# Mutating a minibinder against an aminoglycoside phosphotransferase domain-containing protein

The target is an aminoglycoside phosphotransferase domain-containing protein from Gammaproteobacteria, and the sequence used may be just one domain of it.

Target sequence: MTVHSLENTILFVCISIEIQYVVPQQPAIHFMPMEKLQMDRKKAALYKRLREHWSQFEHEATIVENTLGATNQVFRVNTEPAFYLRKYRTNEITRVQNEHELLLQLSQNLDFVVSPFLTRHKSTFTKIGSHLYALFPEANWQLINQDALSESHAFQAGKTLAELHRHLAPFTSDKFPTIELSWDKCAWVQRLQKVITTIESNGIEHTTDEWAFRRAQKQMRYLSDIKTTHTYRPKTQRTLIHGDYHHYNLFFDQQSNVCGIIDWDLLQNMPRAYEIARACMYMFKLEKNKTIAFINGYMAVNHITQDQLHDGAKAWGIFADHHVWALEAVYLNRNMSAKKFVPHTDFEPFMHQWLPIENALFGLAHHQ

The site was built mostly from helices and loops. It included aromatic residues such as Y248, W325 and F341, acidic D263 and D265, and basic R278 and K340. The binder was a 69-residue minibinder with three helices.

Starting design: MRELGKRLEEKLFIAAPDYFGNDPRFFLRYAVRKLRDAGVDVDIDPDDEDAPPMPLLNRILDILEELAR

The two are predicted to dock like this:
């Protein structure tokens, strides 16, 4: 199969085309003769141990390193079919166990969830030396850039999120975090004032500085307003959500179906509609037609009332309205590489943007 | 390689507002793990209590910039 765009994505399971040789090509002469010999012996010992645990290594598999340094974390196994070997630090064992258990359970009913192969001892990973190893299948998946996402992608992503939420719900427990939606008004106003003062002192040298200054002033004015709330308690029950559902963690086939979801590290207990609103902001910038398509896709699988959607949107919206991170990174910590993440748009409260879309979806404009 | 660095940078910037603002140590652990998952040799201890979170984040941003070049 030919994959068109070489999508530059970083996958935990490392099954995207770009990740196969993410490390710059380095001449073999980088190793001292003695260091190369030790490397070859360690590699041979590793292969022997891997064959003890997985039949996939019975035929003299070749491991291709794809790291930028001396320590390799993910390896492509050049067999037919190819596989990916994931290496973990031993202090991660509890996190790895919890994630792999979840993946095994989800993959029983969800074809967009990939789980690790079992060892001969029915484990999802094994300890070899000072590390943990797990083996994953290769799949051909396509990432779609934000600006290339269609209404069909939006509908299918919404449908997939609803299926995921349904299957995550039984795993809801207090072992996963809950995000507290409470901010100190004075502290956040002070943080924004400091950004504003710093921009004034430095002077405006680029268009990004003009937008950062305008955004910081408008956001500070909004957060200072006596009518603005800084604490929100959702009325909707909190259940387990993905925590980072957006186009960089979704893979699509050529029919716009979601065929893979990655990055399970941010699982948390929040209202389902909080994740709907978050996804629509990051994936579509709240573009009306795509946002409606996403919600319609979601509602084709899970019933959600307007009140539940509204409640979750408020929960996400108060969080989004308190985002100051990019401004502080650039102007307080002088990280110039972060300038590209300062939006070239005015600050606007999330619910001001969301309500017209919600009203169009439910036809309740007179109830604003 | 350069496109890979750009996409990782964008992915981490989506997560940073939500998680760095609320729990800087949690985000640093997540970001270091994502870099290591991508095969980047990151010698940063996100749990070093003697190192404030923002300088460690700046180290991560520098790594991402190098990957994006």
């Amino acid at each position: 199969m030919t994959v068109h765009s070489l999508e530059n994505t970083i996958l935990f399971v490392c099954i995207s085309i770009e990740i196969q040789y993410v490390v710059p090509q380095q001449p073999a002469i980088h190793f001292m003769p003695m260091e190369k010999l030790q490397m070859d012996r360690k590699k041979a010992a590793l292969y022997k141990r891997l064959r003890e645990h997985w039949s996939q290594f019975e035929h003299e598999a070749t491991i291709v390193e794809n790291t930028l340094g001396a320590t390799n974390q993910v390896f492509r196994v050049n067999t037919e079919p190819a596989f990916y070997l994931r290496k973990y630090r031993t202090n991660e064992i509890t996190r790895v166990q919890n994630e792999h258990e979840l993946l095994l359970q989800l993959s029983q009913n969800l074809d967009f969830v990939v789980s690790p192969f079992l060892t001969r001892h029915k484990s999802t990973f094994t300890k070899i030396g000072s590390h943990l190893y797990a083996l994953f299948p290769e799949a051909n998946w396509q990432l779609i850039n934000q600006d290339a996402l269609s209404e069909s992608h939006a509908f299918q992503a919404g449908k997939t999120l609803a299926e995921l939420h349904r299957h995550l719900a039984p795993f809801t427990s207090d072992k996963f975090p809950t995000i507290e939606l409470s901010w100190d008004k004075c502290a956040w106003v002070q943080r924004l004032q400091k950004v504003i003062t710093t921009i004034e002192s430095n002077g405006i040298e680029h268009t990004t500085d003009e937008w950062a200054f305008r955004r910081a002033q408008k956001q500070m004015r909004y957060l200072s307003d006596i009518k603005t709330t800084h604490t929100y308690r959702p009325k909707t029950q909190r259940t387990l959500i993905h925590g980072d559902y957006h186009h960089y963690n979704l893979f699509f086939d050529q029919q716009s179906n979601v065929c893979g979801i990655i990055d399970w590290d941010l699982l948390q207990n929040m209202p389902r509609a909080y994740e709907i609103a978050r996804a629509c902001m990051y994936m579509f910038k709240l573009e009306k037609n795509k946002t409606i398509a996403f919600i319609n896709g979601y509602m084709a699988v899970n019933h959600i009332t307007q009140d539940q959607l509204h409640d979750g949107a408020k929960a996400w919206g108060i969080f989004a309205d308190h985002h100051v991170w990019a401004l502080e990174a650039v102007y307080l910590n002088r990280n110039m590489s972060a300038k590209k993440f300062v939006p070239h748009t005015d600050f606007e409260p999330f619910m001001h943007q969301w309500l017209p879309i919600e009203n169009a979806l439910f036809g309740l404009a007179h109830h604003q | 390689m350069r496109e890979l660095g750009k996409r990782l940078e964008e992915k981490l910037f989506i997560a940073a507002p939500d998680y760095f603002g609320n729990d800087p140590r949690f985000f640093l652990r997540y970001a270091v793990r994502k870099l290591r998952d991508a095969g980047v040799d990151v010698d940063i201890d996100p749990d070093d209590e003697d190192a404030p979170p923002m300088p460690l984040l700046n180290r991560i941003l520098d790594i991402l910039e190098e990957l994006a070049r």

Structures and outcomes alike were computed from models of the complex, and nothing was measured. Each mutant was made from, and compared with, the best design so far, called the working design.

## N to S at position 22

This mutant was a far better predicted binder and became the working design. In helix 1, N22 had grazed target W183 and F319, while S22 lightly touched I179 and E180. The pose shifted, and binder D18 gained a hydrogen bond to target Y274 but stopped packing on W316. Serine contributed little contact itself, so its smaller size may have let the helix settle better.

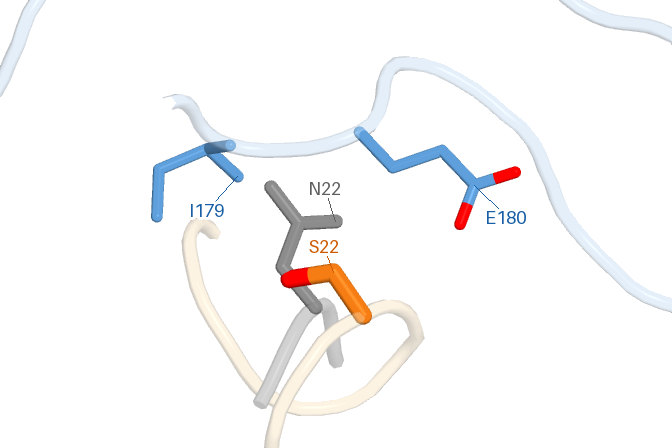
N to S at position 22 near target I179 and E180, with the old binder laid onto the new pose (old side chain gray, new orange, target residues blue). Dashes in these pictures mark polar contacts in a single prediction; a bond that most other predictions lack is treated as absent in the text.

## S to F at position 22

The modelled interaction got much weaker, so serine stayed. S22 had only brushed target I179 and E180, and with phenylalanine no reliable pose emerged. Since serine also beat asparagine, space here was probably limited.

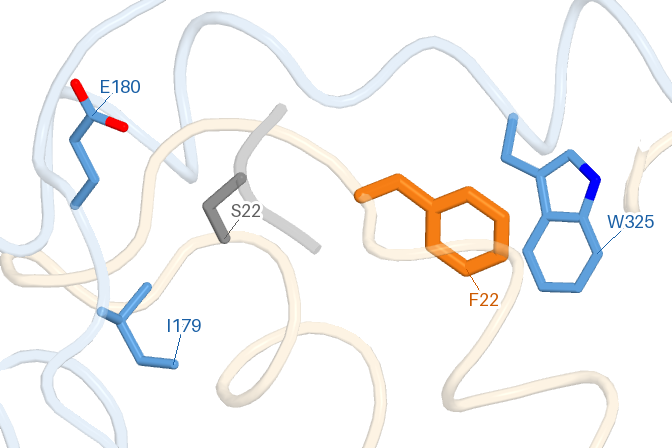
S to F at position 22, laid onto the earlier design's pose, with target I179, E180 and W325.

## L to A at position 8

Alanine made a far poorer predicted binder and was dropped. Binder L8 had no consistent target contact at this stage, yet the mutant could not be placed with confidence. The contacts did not explain this, though leucine may have supported the binder's own fold.

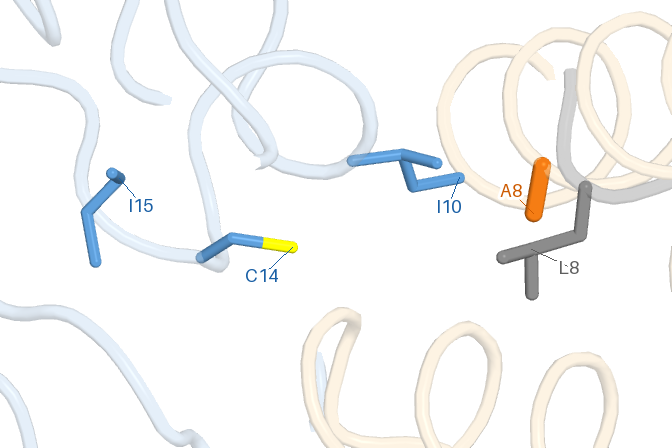
L to A at position 8, with target I10, C14 and I15.

## K to D at position 11

Predicted binding fell sharply, and lysine was retained. Binder K11 had packed on target Y248, hydrogen-bonded to N249 and formed a salt bridge with D263. The mutant had no dependable pose, plausibly because a short acid could not replace those contacts and would repel D263.

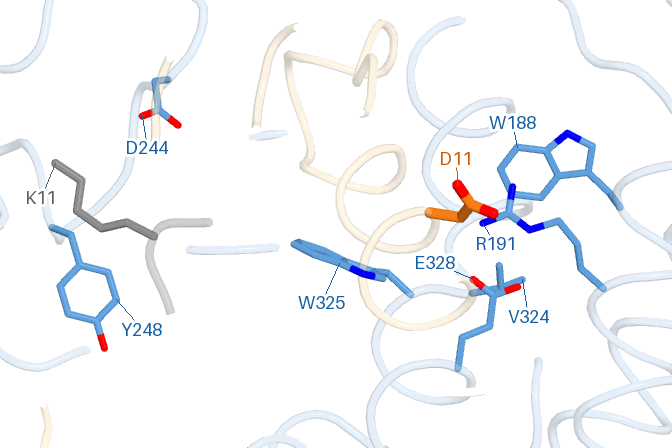
K to D at position 11, laid onto the earlier design's pose, with target residues including D244, Y248 and W325.

## R to Y at position 7

The modelled interaction got stronger, and tyrosine joined the working design. In helix 1, R7 had hydrogen-bonded to target N145 and packed on Y248. Y7 packed on target Y21, L143 and Y248 and hydrogen-bonded to the Y248 backbone. The pose shifted, costing binder D18 its bond to target Y274. A ring with a polar tip seemed to suit this largely hydrophobic patch.

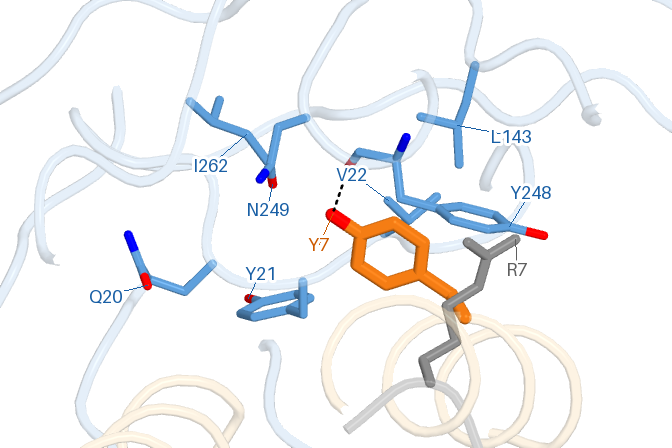
R to Y at position 7, with target residues including Y21, L143 and Y248.

## D to E at position 41

Predicted binding was about the same, so aspartate stayed. From a binder loop, D41 had skimmed target G69 and T71, and E41 skimmed only T71. Lengthening the acid apparently offered little at the interface's edge.

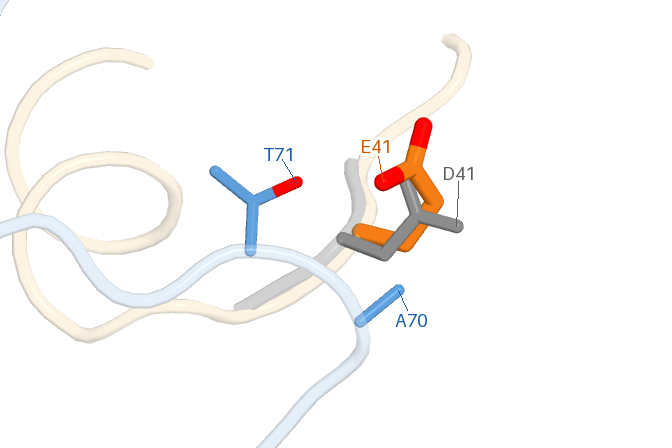
D to E at position 41 near target A70 and T71, with the old binder laid onto the new pose.

## Y to H at position 19

Histidine gave a better predicted binder and was carried forward. Binder Y19 had packed on target L266 and hydrogen-bonded to Q268 and the G243 backbone. H19 lost the Q268 bond, kept the other contacts and added packing on target I179 and G243. Binder D18 regained its bond to target Y274, and both D18 and S22 packed on target I179. The smaller ring may have let this end of helix 1 sit more snugly.

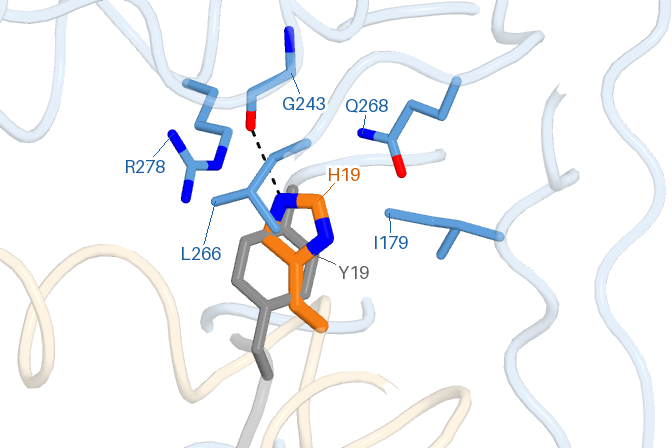
Y to H at position 19, with target I179, G243, L266, Q268 and R278.

## L to I at position 4

The modelled interaction hardly changed, and leucine remained. Binder L4 had lightly touched target V13 and I17, whereas I4 packed on E18. Binder F20 also picked up target W325, but these additions brought no clear benefit.

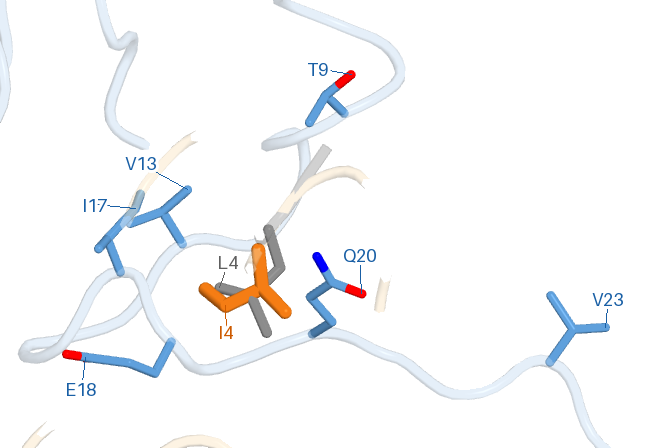
L to I at position 4, with target residues including V13, I17 and E18.

## G to F at position 21

This was an equally good predicted binder, more or less, and was not adopted. Binder G21 had no steady contact, while F21 packed on target W188. There appeared to be room for a ring here, unlike at position 22, but filling it earned nothing.

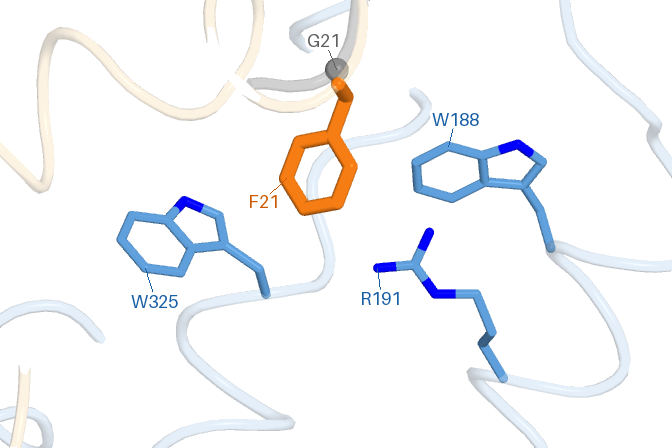
G to F at position 21, with target W188, R191 and W325.

## D to N at position 62

Predicted binding held level, leaving the working design unchanged. In helix 3, D62 had brushed target N333 and N335, and N62 brushed only N335. With so little contact, the charge probably mattered little.

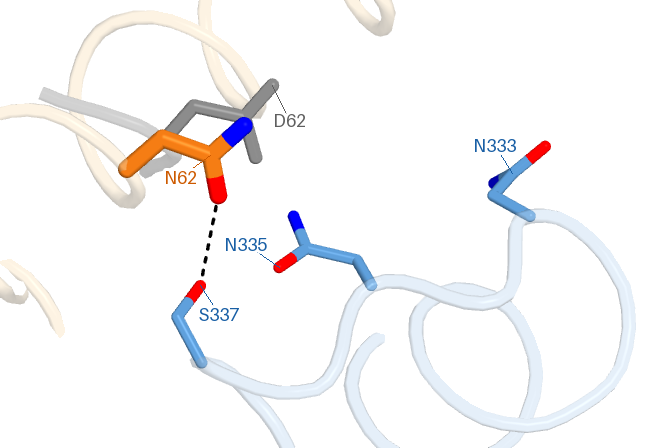
D to N at position 62, with target N333, N335 and S337.

## E to G at position 10

The modelled interaction became far weaker, so glutamate was kept. Binder E10 had packed on target Y248 and F341 and formed a salt bridge with K340, while G10 merely grazed Y248. The pose shifted, binder E9 lost its hydrogen bond to target S337, and binder I14 lost its backbone bonds to target R278 and Y282. Glycine likely both removed an anchor and loosened helix 1.

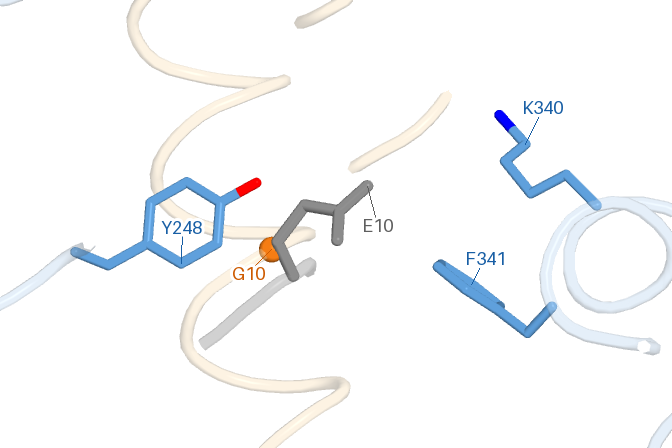
E to G at position 10, with target Y248, K340 and F341.

## F to R at position 26

Arginine made a poorer predicted binder and was set aside. From helix 2, F26 had packed on target L266, but R26 only skimmed P177 and I179. Binder D18 and H19 lost their hydrogen bonds to target Y274 and G243, respectively, although binder Y30 gained one to target D244. Hydrophobic cover over L266 may have steadied this region.

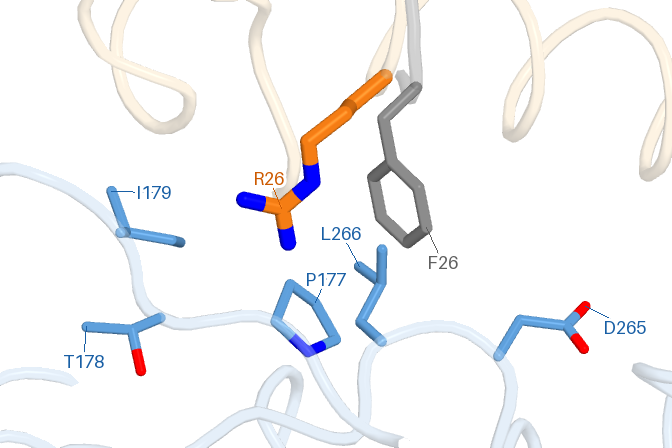
F to R at position 26, with target residues including P177, I179 and L266.

## Y to E at position 7

This mutant was a much poorer predicted binder, and tyrosine stayed. In the working design, Y7 packed on target I17, L143 and Y248 and bonded to the Y248 backbone. E7 retained only the Y248 packing. Both arginine and glutamate fared worse than tyrosine, suggesting that the patch preferred a broad, neutral side chain.

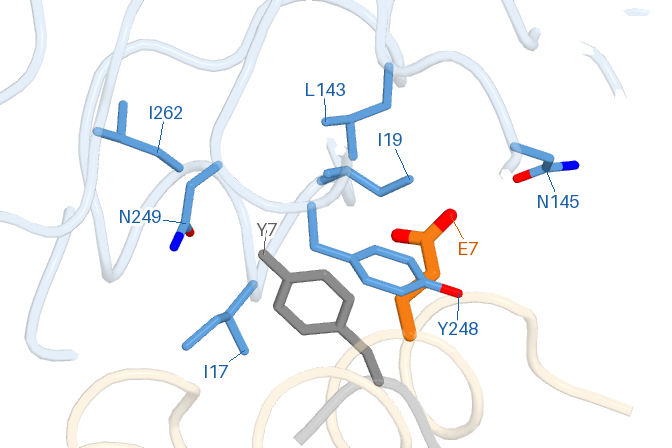
Y to E at position 7, with target residues including I17, L143 and Y248.

## P to T at position 17

The modelled interaction was about as strong as before, so proline remained. Binder P17 had packed on target H323. T17 kept that, added W316 and hydrogen-bonded to Y282. However, binder I14 lost its backbone bond to target Y282, and binder E9 its bond to target S337, so gains and losses may have cancelled.

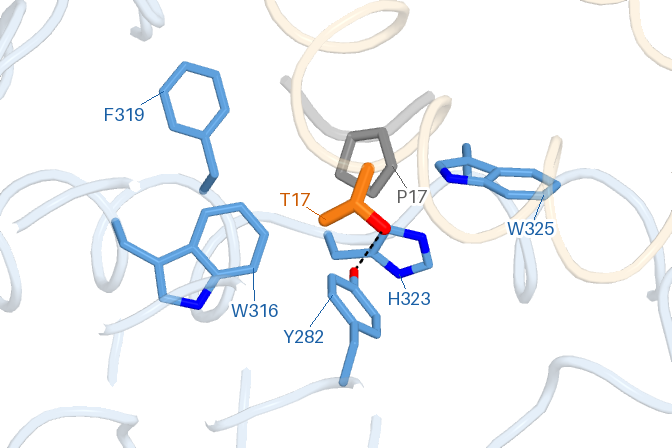
P to T at position 17, with target residues including Y282, W316 and H323.

## F to W at position 13

Tryptophan left predicted binding essentially unchanged and was not taken up. Binder F13 had packed on target W325, A338 and F341, and W13 extended this to A326 and A329. Phenylalanine perhaps already covered the useful part of this hydrophobic surface.

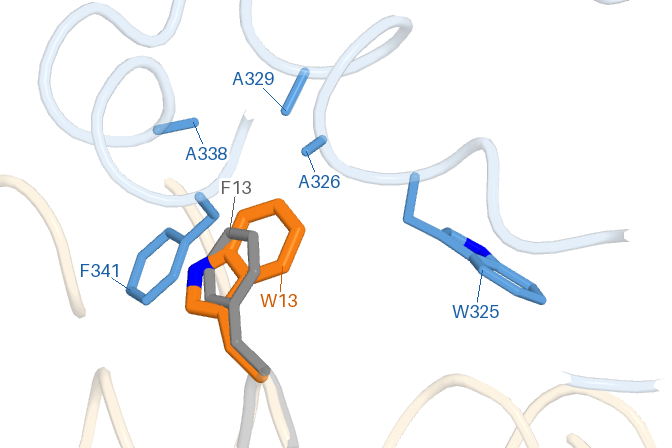
F to W at position 13, with target W325, A326, A329, A338 and F341.

## A to Y at position 15

The modelled interaction weakened greatly, and alanine was retained. Binder A15 had lightly touched target D244, L266 and R278. Y15 packed on M281, Y282 and H323, but the pose shifted and binder I14 came off target H246 and Y248. Binder D37 also ended up near the like-charged target E18. The ring probably displaced the helix to make room for itself.

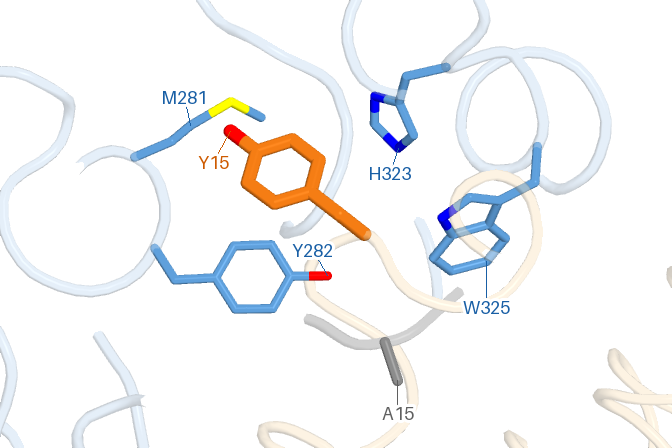
A to Y at position 15 with target M281, Y282, H323 and W325, the old binder laid onto the new pose.

## The final design

The best design combined N to S at position 22, R to Y at position 7 and Y to H at position 19. It was a far better predicted binder than the start, with a confidently modelled interface.

Final sequence: MRELGKYLEEKLFIAAPDHFGSDPRFFLRYAVRKLRDAGVDVDIDPDDEDAPPMPLLNRILDILEELAR

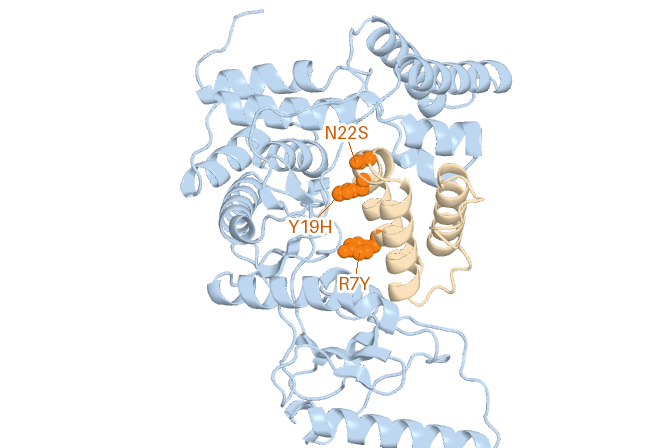
The final complex, with the target pale blue, the binder pale orange and the side chains that differ from the start as orange spheres.

## What this target wants from a binder

Helix 1 carried most of the modelled interface. The predictions favored tyrosine at binder position 7 against target L143 and Y248, glutamate at 10 facing target K340, and lysine at 11 facing target D263. They also favored histidine at 19 by target G243, either phenylalanine or tryptophan at 13 against target W325 and F341, and phenylalanine at 26 over target L266.

Binder I14 packed on target H246, Y248 and Y282, binder D18 paired with target R278, and binder R33 and K34 paired with target D265. These were never mutated, so their importance was inferred only from contacts.

The predictions favored small side chains at binder positions 15 and 22, and leucine over alanine at 8. They argued against bulky rings at 15 and 22, acids at 7 and 11, glycine at 10 and arginine at 26. The mutations tried at 4, 13, 17, 21, 41 and 62 made little difference, even where they added contacts.